# Nanobody mutants against a Lar family protein

The target was a bacterial restriction alleviation protein of the Lar family.

Target sequence: MKRELLWYKICPFCNQGRLFIFKNLDANKLYLHCEECERGYYDPSQISVENSFLTLQEDFEAVAATSADIKEYGWGELEINA

Starting nanobody, numbered sequentially along the chain: DVQLVESGGGLVQPGGSLRLSCVASGFTSDIRIEGWVRQAPGKGLEWVSEIVNFKVTFYADSVKGRFAISRDNAKNTLYLQMNRLKPEDTAVYYCARGEGVDDDFDYAGQGTQVTVSS

Modelled complex:
């Protein structure tokens, strides 16, 4: 099965990784997860170092966001890449 | 000096459960994917489950709802909880790791045998 990962922008902290769009199942929220430095961002309109969190220091289950999730959780106005 | 060591396999009756563990050590390169593949007697490798970027889980259709992959970040240990086991789950299970989300696994352990038989 091929991985289908949606992403938004390049991470502002490390300037190298794509920000993948994942769903935190415990909080029932979408978030951005940098593939290189693992920093996360819950608010796509405020992607900054000060609004980031350390994803690997928090214990939660996550799945990749689908196109349906993008619409359902209100991220439909973003320019999403595949 | 990289090492993946699986454990937790064994003989179990249909409907039973097992938890596999995989301890990783010696990795200095960036790992983006970790997971489980299996090989049934006389068959090729079959992908079972994986975690991407230490968080996001994927499962083969044949195991969804029965198997759960997880990790303990502090122990650098990957788990596979296998429930409602069936004879067709009989295989050697390998822990594997990969360096890129767009690529296949690059490393694998020596495997642990799971036998499901009445």
């Amino acid at each position: 099965m091929k991985r289908e990962l949606l992403w938004y922008k390049i991470c502002p902290f490390c300037n190298q990784g794509r920000l993948f769009i994942f769903k935190n199942l415990d909080a029932n929220k979408l978030y951005l997860h940098c593939e290189e430095c693992e920093r996360g961002y819950y608010d796509p309109s405020q992607i900054s170092v000060e609004n980031s969190f350390l994803t690997l220091q928090e214990d939660f289950e996550a799945v990749a966001a689908t196109s349906a999730d993008i619409k359902e959780y209100g991220w439909g106005e973003l320019e999403i890449n595949a | 000096d990289v090492q993946l060591v699986e454990s937790g396999g064994g003989l179990v009756q249909p409907g039973g459960s097992l938890r596999l563990s995989c301890v990783a050590s010696g990795f200095t390169s960036d790992i983006r994917i970790e997971g489980w593949v299996r090989q049934a007697p006389g068959k090729g490798l079959e992908w079972v489950s994986e975690i991407v970027n230490f968080k996001v889980t994927f499962y083969a259709d044949s195991v969804k709802g029965r198997f759960a992959i997880s990790r303990d970040n502090a122990k650098n240990t990957l788990y596979l909880q296998m429930n409602r086991l069936k004879p067709e789950d009989t295989a050697v299970y390998y822990c594997a790791r990969g360096e890129g989300v767009d690529d296949d696994f690059d490393y694998a352990g020596q495997g642990t045998q799971v036998t499901v038989s009445s």

All structures and binding effects here were computed, and would need testing by experiment.

## Mutant 1

Combining p.Asn53Val, p.Lys55Phe and p.Val56Trp in CDR2 was strongly disfavored by the calculation. The binder's Asn53 and Lys55 had hydrogen-bonded to the target, and Val56 had rested against target Phe22 and the Ala62 to Ala64 strand. No reliable complex emerged, so lost bonds and crowding were only possible explanations.

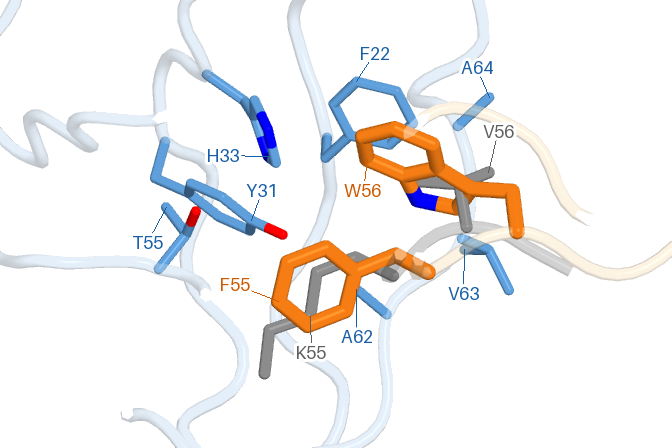
p.Val56Trp and p.Lys55Phe near target Phe22, His33 and Ala62, with old side chains gray, new ones orange and target residues blue. The close-ups each come from a single predicted structure, whose polar contacts are dashed; the text follows the consensus of the predictions, so the two can differ.

## Mutant 2

The mutation p.Asn53Leu was predicted to stabilize the complex, and this mutant became the template for further mutations. Leucine gave up hydrogen bonds to target Glu38 and the Glu35 backbone, but stayed against His33 and Glu35 and reached Phe22. Covering that aromatic surface may have outweighed the polar losses.

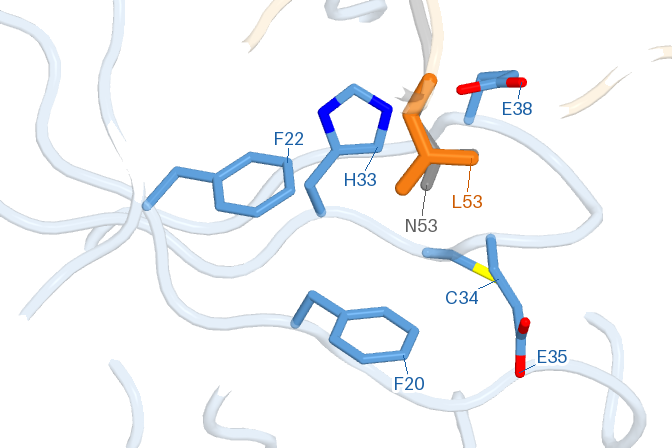
p.Asn53Leu among target Phe20, Phe22, His33, Glu35 and Glu38.

## Mutant 3

With p.Phe54Arg in CDR2, the ranking hardly moved, and the template was kept. Arginine preserved the contact with target Leu56 and added a salt bridge to Glu38, whose benefit was perhaps cancelled by the cost of shedding water.

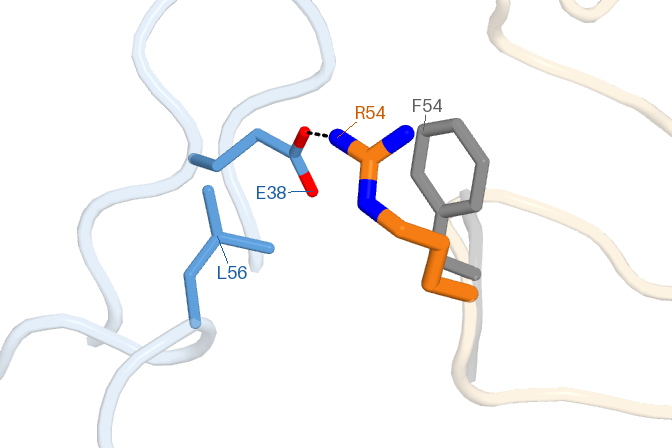
p.Phe54Arg beside target Glu38 and Leu56.

## Mutant 4

The p.Val101Thr mutant was a poorer predicted binder. Threonine kept valine's contact with target Phe20 and backbone bond to Arg3, and added a hydrogen bond to Arg18. However, binder Asp102 lost its salt bridge to target Arg18, and binder Asp103 its backbone bond to Arg3, probably a poor exchange.

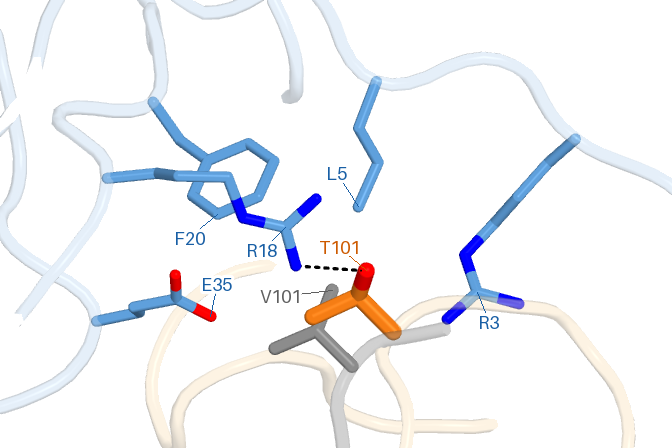
p.Val101Thr with target Arg3, Arg18 and Phe20.

## Mutant 5

At the same position, p.Val101Arg ranked lower than the template. Arginine paired with target Glu35, but left Phe20 and Arg3 and lay against the like-charged Arg18. The bonds from binder Asp102 and Asp103 disappeared again, suggesting that valine helped hold this loop in place.

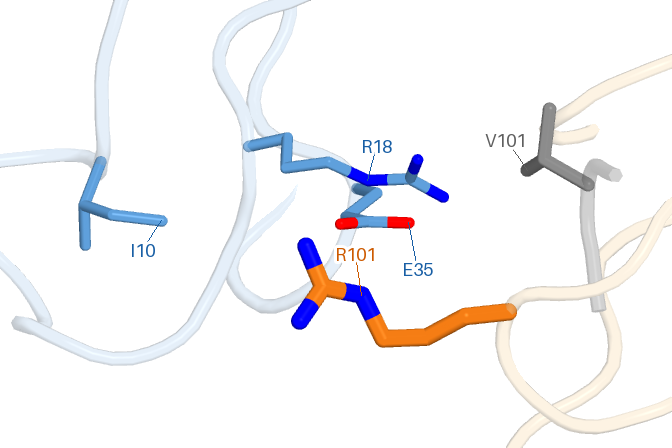
p.Val101Arg near target Ile10, Arg18 and Glu35, with the old binder laid onto the new pose.

## Mutant 6

Together, p.Ile33Asp, p.Lys55Trp and p.Val56Phe were computed to be highly unfavorable. Binder Ile33 in CDR1 had touched target Arg3, while Lys55 and Val56 had covered the surface around target His33 and Phe22. The mutant could not be placed reliably, leaving each mutation's share unknown.

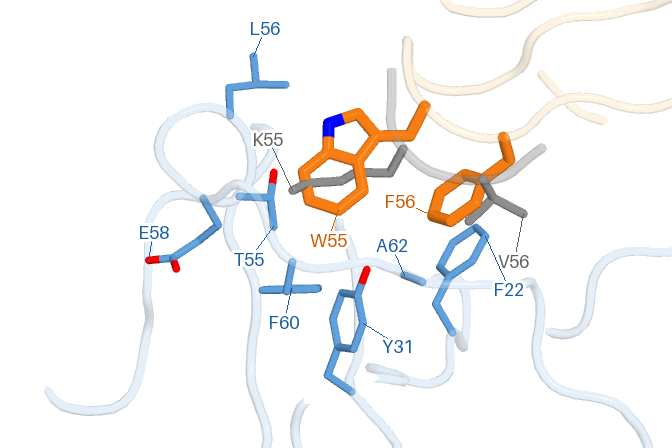
p.Lys55Trp and p.Val56Phe near target Phe22, Tyr31 and Phe60.

## Mutant 7

Alone, p.Ile33Asp was disfavored, though less than the triple mutant. Aspartate replaced isoleucine's packing against target Arg3 with a salt bridge, but binder Asp103 lost its backbone bond to that arginine and Lys55 left target His33. Binder Glu50 already paired with Arg3, so another acid may have been redundant.

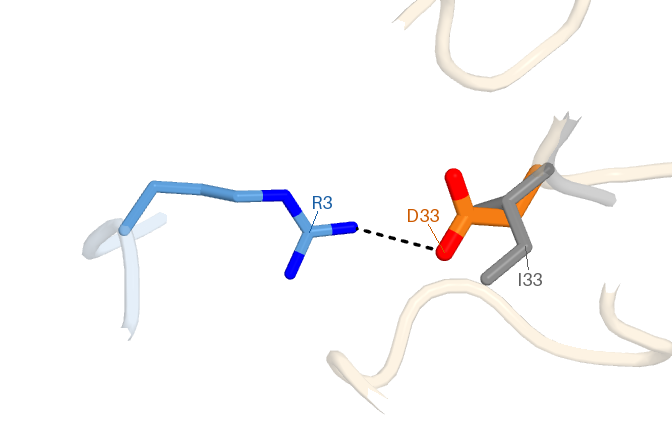
p.Ile33Asp beside target Arg3.

## Mutant 8

The set p.Val52Trp, p.Lys55Tyr and p.Asp102Trp ranked far lower. Binder Val52 had only grazed target Arg3 and Leu5, whereas Lys55 had bonded to the target backbone and Asp102 to target Arg18. Large rings could have spoiled this fit, but there was no trustworthy model to show how.

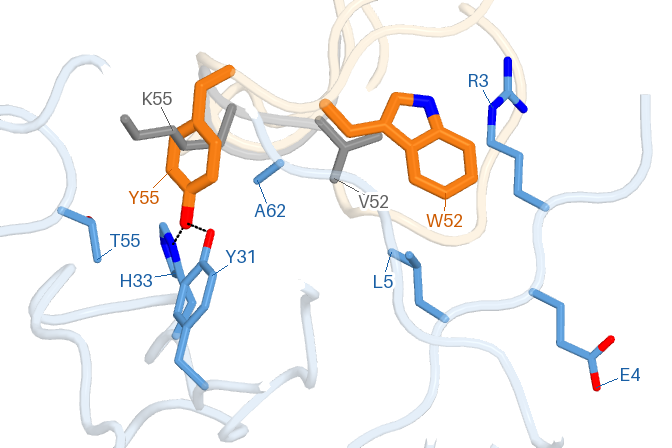
p.Lys55Tyr and p.Val52Trp with target Arg3, Leu5, His33 and Thr55.

## Mutant 9

By itself, p.Lys55Tyr was predicted to destabilize the complex. Tyrosine stayed against target His33 and Phe60 and kept hydrogen bonds to the backbone of Thr55 and Glu58, but lost the bond to Phe60. Lysine's flexible chain and ammonium tip probably suited this cluster of carbonyls better than a hydroxyl on a rigid ring.

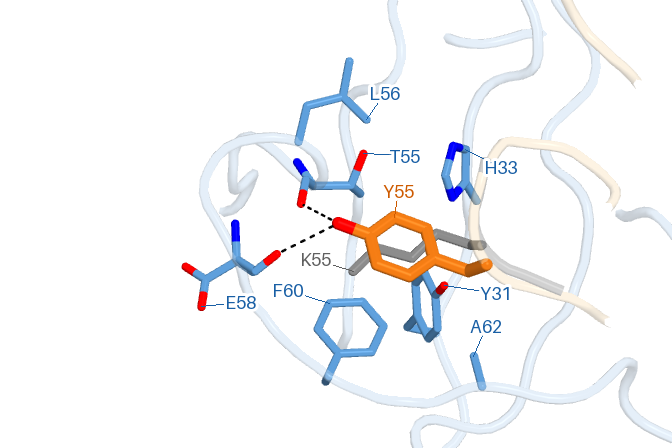
p.Lys55Tyr among target His33, Thr55, Glu58 and Phe60.

## Mutant 10

The calculation favored p.Val56Ala, which was carried into the template. Alanine still touched target Phe22 and Val63 but no longer Ala62 or Ala64. Next door, binder Thr57 regained the main-chain hydrogen bond to target Ala62 seen in the starting design. The smaller side chain plausibly let the backbones settle together.

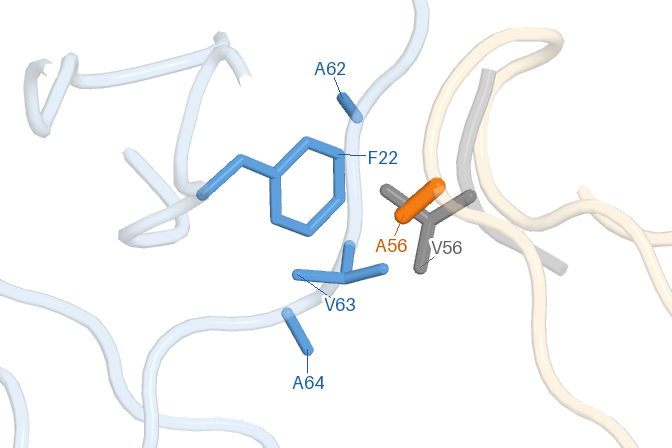
p.Val56Ala against target Phe22, Ala62, Val63 and Ala64.

## Mutant 11

Introducing p.Lys55Trp, p.Ala56Lys and p.Val101Gly gave a much poorer predicted binder. The mutations removed the backbone-binding lysine tip, put a charge where alanine had met target Phe22, and deleted the side chain facing target Phe20. No dependable arrangement was found, and the effects could not be separated.

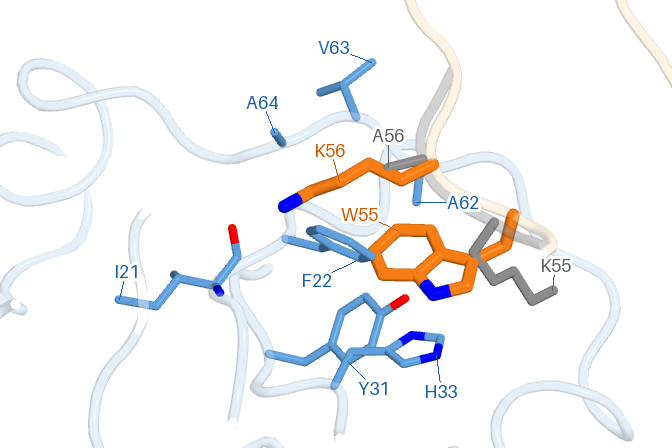
p.Lys55Trp and p.Ala56Lys near target Phe22, His33 and Val63, with the mutant laid onto the earlier pose.

## Mutant 12

The combination of p.Arg32Lys, p.Gly100Ser and p.Phe105Tyr ranked higher and became the template. In CDR1, lysine kept arginine's salt bridge to target Glu36 and hydrogen bond to the Glu35 backbone. At positions previously without steady contact, Ser100 brushed target Arg3, and Tyr105 brushed Met1 and Arg3. Binder Val101 also regained contact with target Leu5. These small shifts did not single out any one mutation.

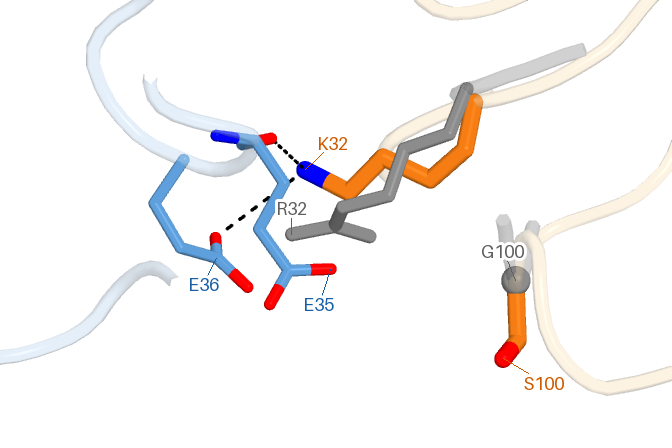
p.Arg32Lys and p.Gly100Ser, with target Glu35 and Glu36.

## Mutant 13

Next, p.Lys32Phe, p.Ala56Gly and p.Asp104Ser were predicted to destabilize the complex severely. Phenylalanine could not pair with target Glu36, and glycine lacked the methyl that had met Phe22 and Val63. Binder Asp104 had scarcely reached target Met1. Without a credible docked structure, the cause remained uncertain.

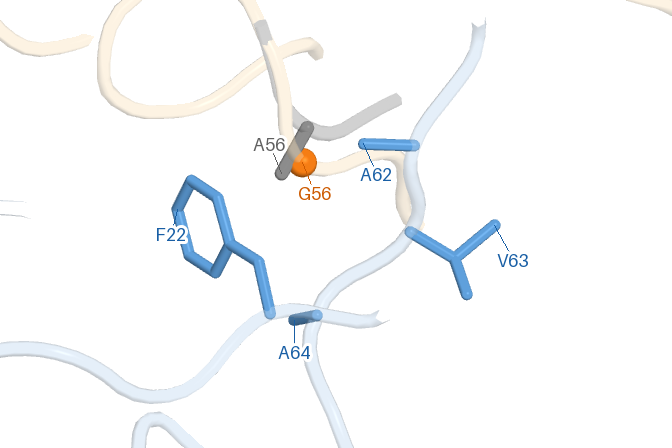
p.Ala56Gly near target Phe22 and Val63.

## Mutant 14

A mutant carrying p.Lys32His, p.Asp102Arg and p.Tyr105Asp was heavily disfavored. In the template, Lys32 had paired with target Glu36, and Asp102 with target Arg18. Weakening one charge and reversing the other could have undone both pairs, although the new geometry was unresolved.

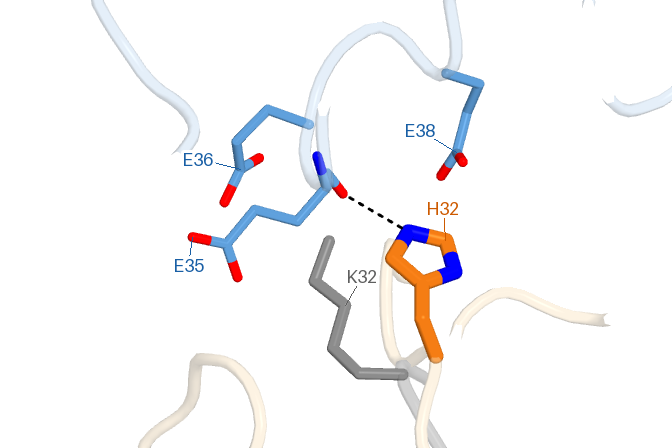
p.Lys32His near target Glu35, Glu36 and Glu38.

## Mutant 15

The mutation p.Ile33Glu was computed to be unfavorable. Like aspartate, glutamate formed a salt bridge with target Arg3 while binder Asp103 lost its backbone bond there. Binder Phe58 now touched Arg3, hinting that the added acid had disturbed the way the arginine was held.

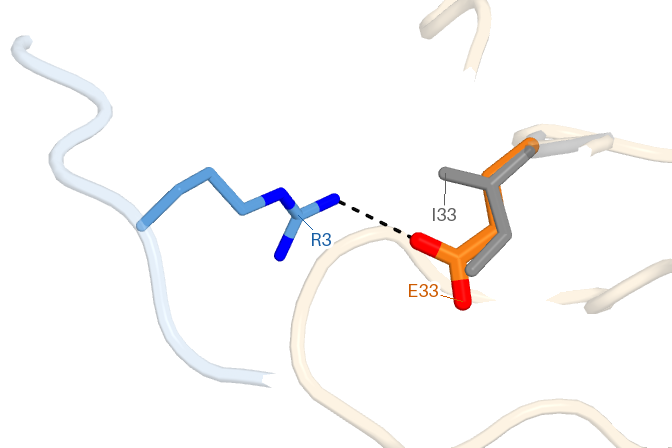
p.Ile33Glu beside target Arg3.

## Mutant 16

The p.Ile33Ala mutant ranked about level with the template and was not carried forward. Alanine made only marginal contact with target Arg3. Isoleucine's packing therefore seemed dispensable, and the acids had more likely suffered from their charge than from losing that contact.

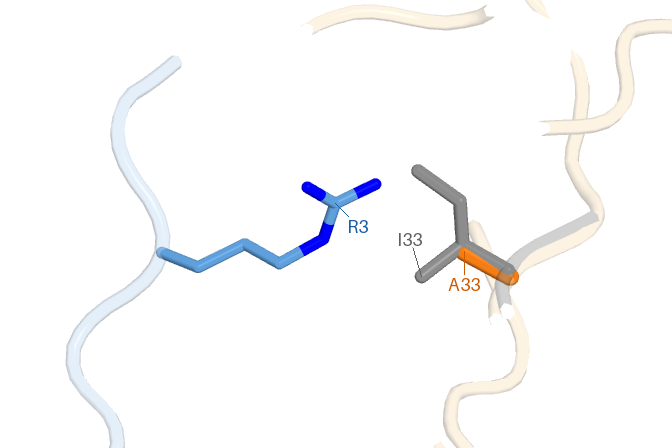
p.Ile33Ala beside target Arg3.

## Mutant 17

Joining p.Val52Phe, p.Ala56Pro and p.Asp104Glu produced a poorer predicted binder. Each gained contact: Phe52 with target Arg3 and Leu5, Pro56 with target Ala62, and Glu104 with the target's Met1 backbone. Yet binder Lys32 lost its bonds to target Glu35 and Glu36, and Leu53 left target Phe22, which may have cost more.

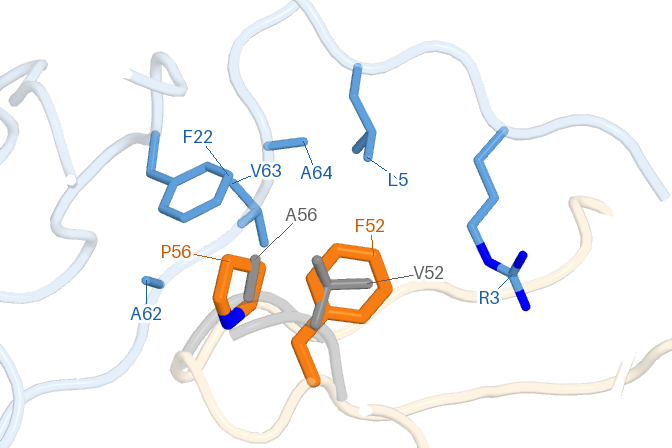
p.Ala56Pro and p.Val52Phe with target Arg3, Leu5, Phe22 and Ala62.

## Mutant 18

With p.Lys32Gly, p.Leu53Val and p.Phe54Ser, the design ranked far lower. Glycine lost the hold on target Glu35 and Glu36. Valine lacked leucine's contact with target Phe20 and its backbone bond to His33, while serine still touched target Leu56. Both polar and nonpolar losses could have contributed.

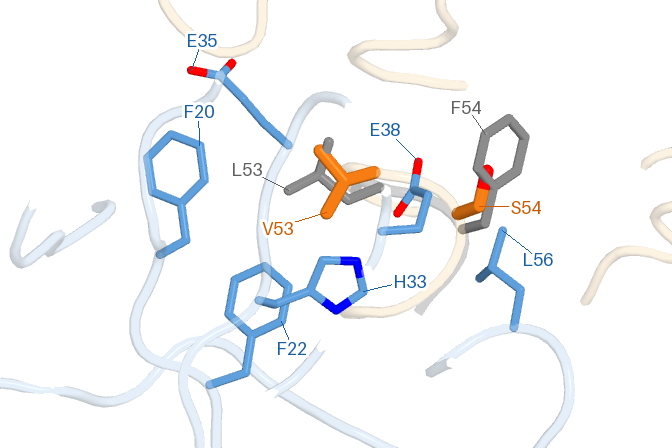
p.Leu53Val and p.Phe54Ser near target Phe20, Phe22, His33 and Leu56.

## Mutant 19

The mutations p.Lys32Tyr, p.Ser100Glu and p.Asp104Ile were jointly computed to be very unfavorable. Tyrosine hydrogen-bonded to target Glu36 but lost the salt bridge and the Glu35 backbone bond. Binder Glu100 and Ile104 made no lasting contact. The missing positive charge was a plausible cause, but was not tested alone.

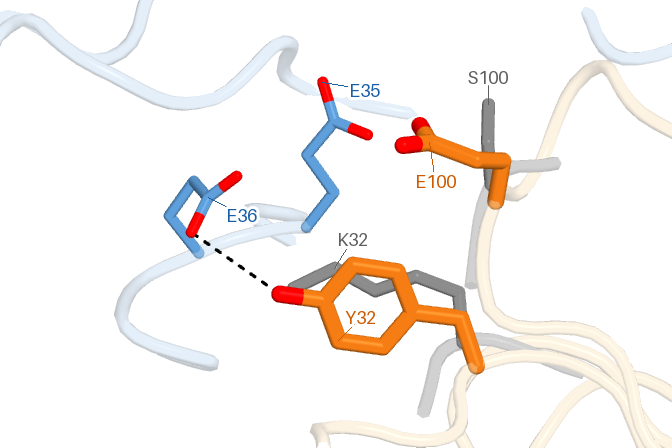
p.Lys32Tyr and p.Ser100Glu, with target Glu35 and Glu36.

## The final design and what the predictions favored

Mutant 12 was the best overall, ranking far above the start with a confidently modelled interface. It carried p.Arg32Lys, p.Asn53Leu, p.Val56Ala, p.Gly100Ser and p.Phe105Tyr.

Final sequence: DVQLVESGGGLVQPGGSLRLSCVASGFTSDIKIEGWVRQAPGKGLEWVSEIVLFKATFYADSVKGRFAISRDNAKNTLYLQMNRLKPEDTAVYYCARGESVDDDYDYAGQGTQVTVSS

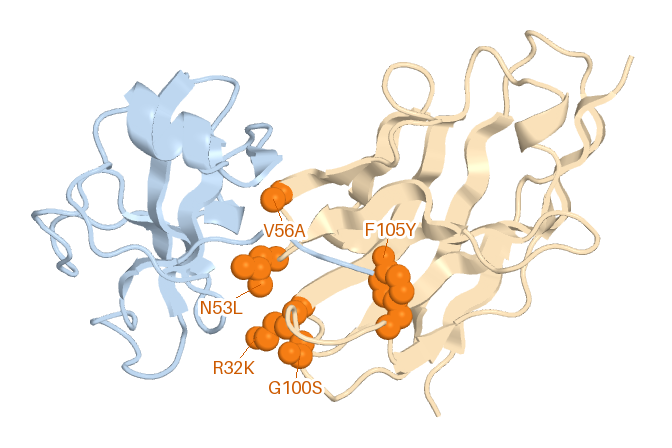
The whole final complex, with the target pale blue, the binder pale orange and side chains that differ from the start as orange spheres.

In CDR2, the predictions favored leucine at binder position 53 against target Phe20, Phe22 and His33, and lysine at 55 reaching the target's loop backbone. They preferred a small alanine at 56, beside the main-chain pairing of binder Thr57 with target Ala62. Elsewhere, the best design held a nonpolar valine at 101 against target Leu5 and Phe20, an acid at 102 facing target Arg18, and a positive side chain at 32 facing target Glu36, although 32 and 102 were changed only in combinations. Binder Glu50 and the Asp103 backbone held target Arg3.

Alanine at binder position 33 and arginine at 54 were tolerated. The predictions argued against acids at 33, threonine or arginine at 101 and aromatic rings at 55, and, from combined mutations only, against bulk at 56. A new salt bridge or hydrogen bond tended not to help when established ones were lost along with it.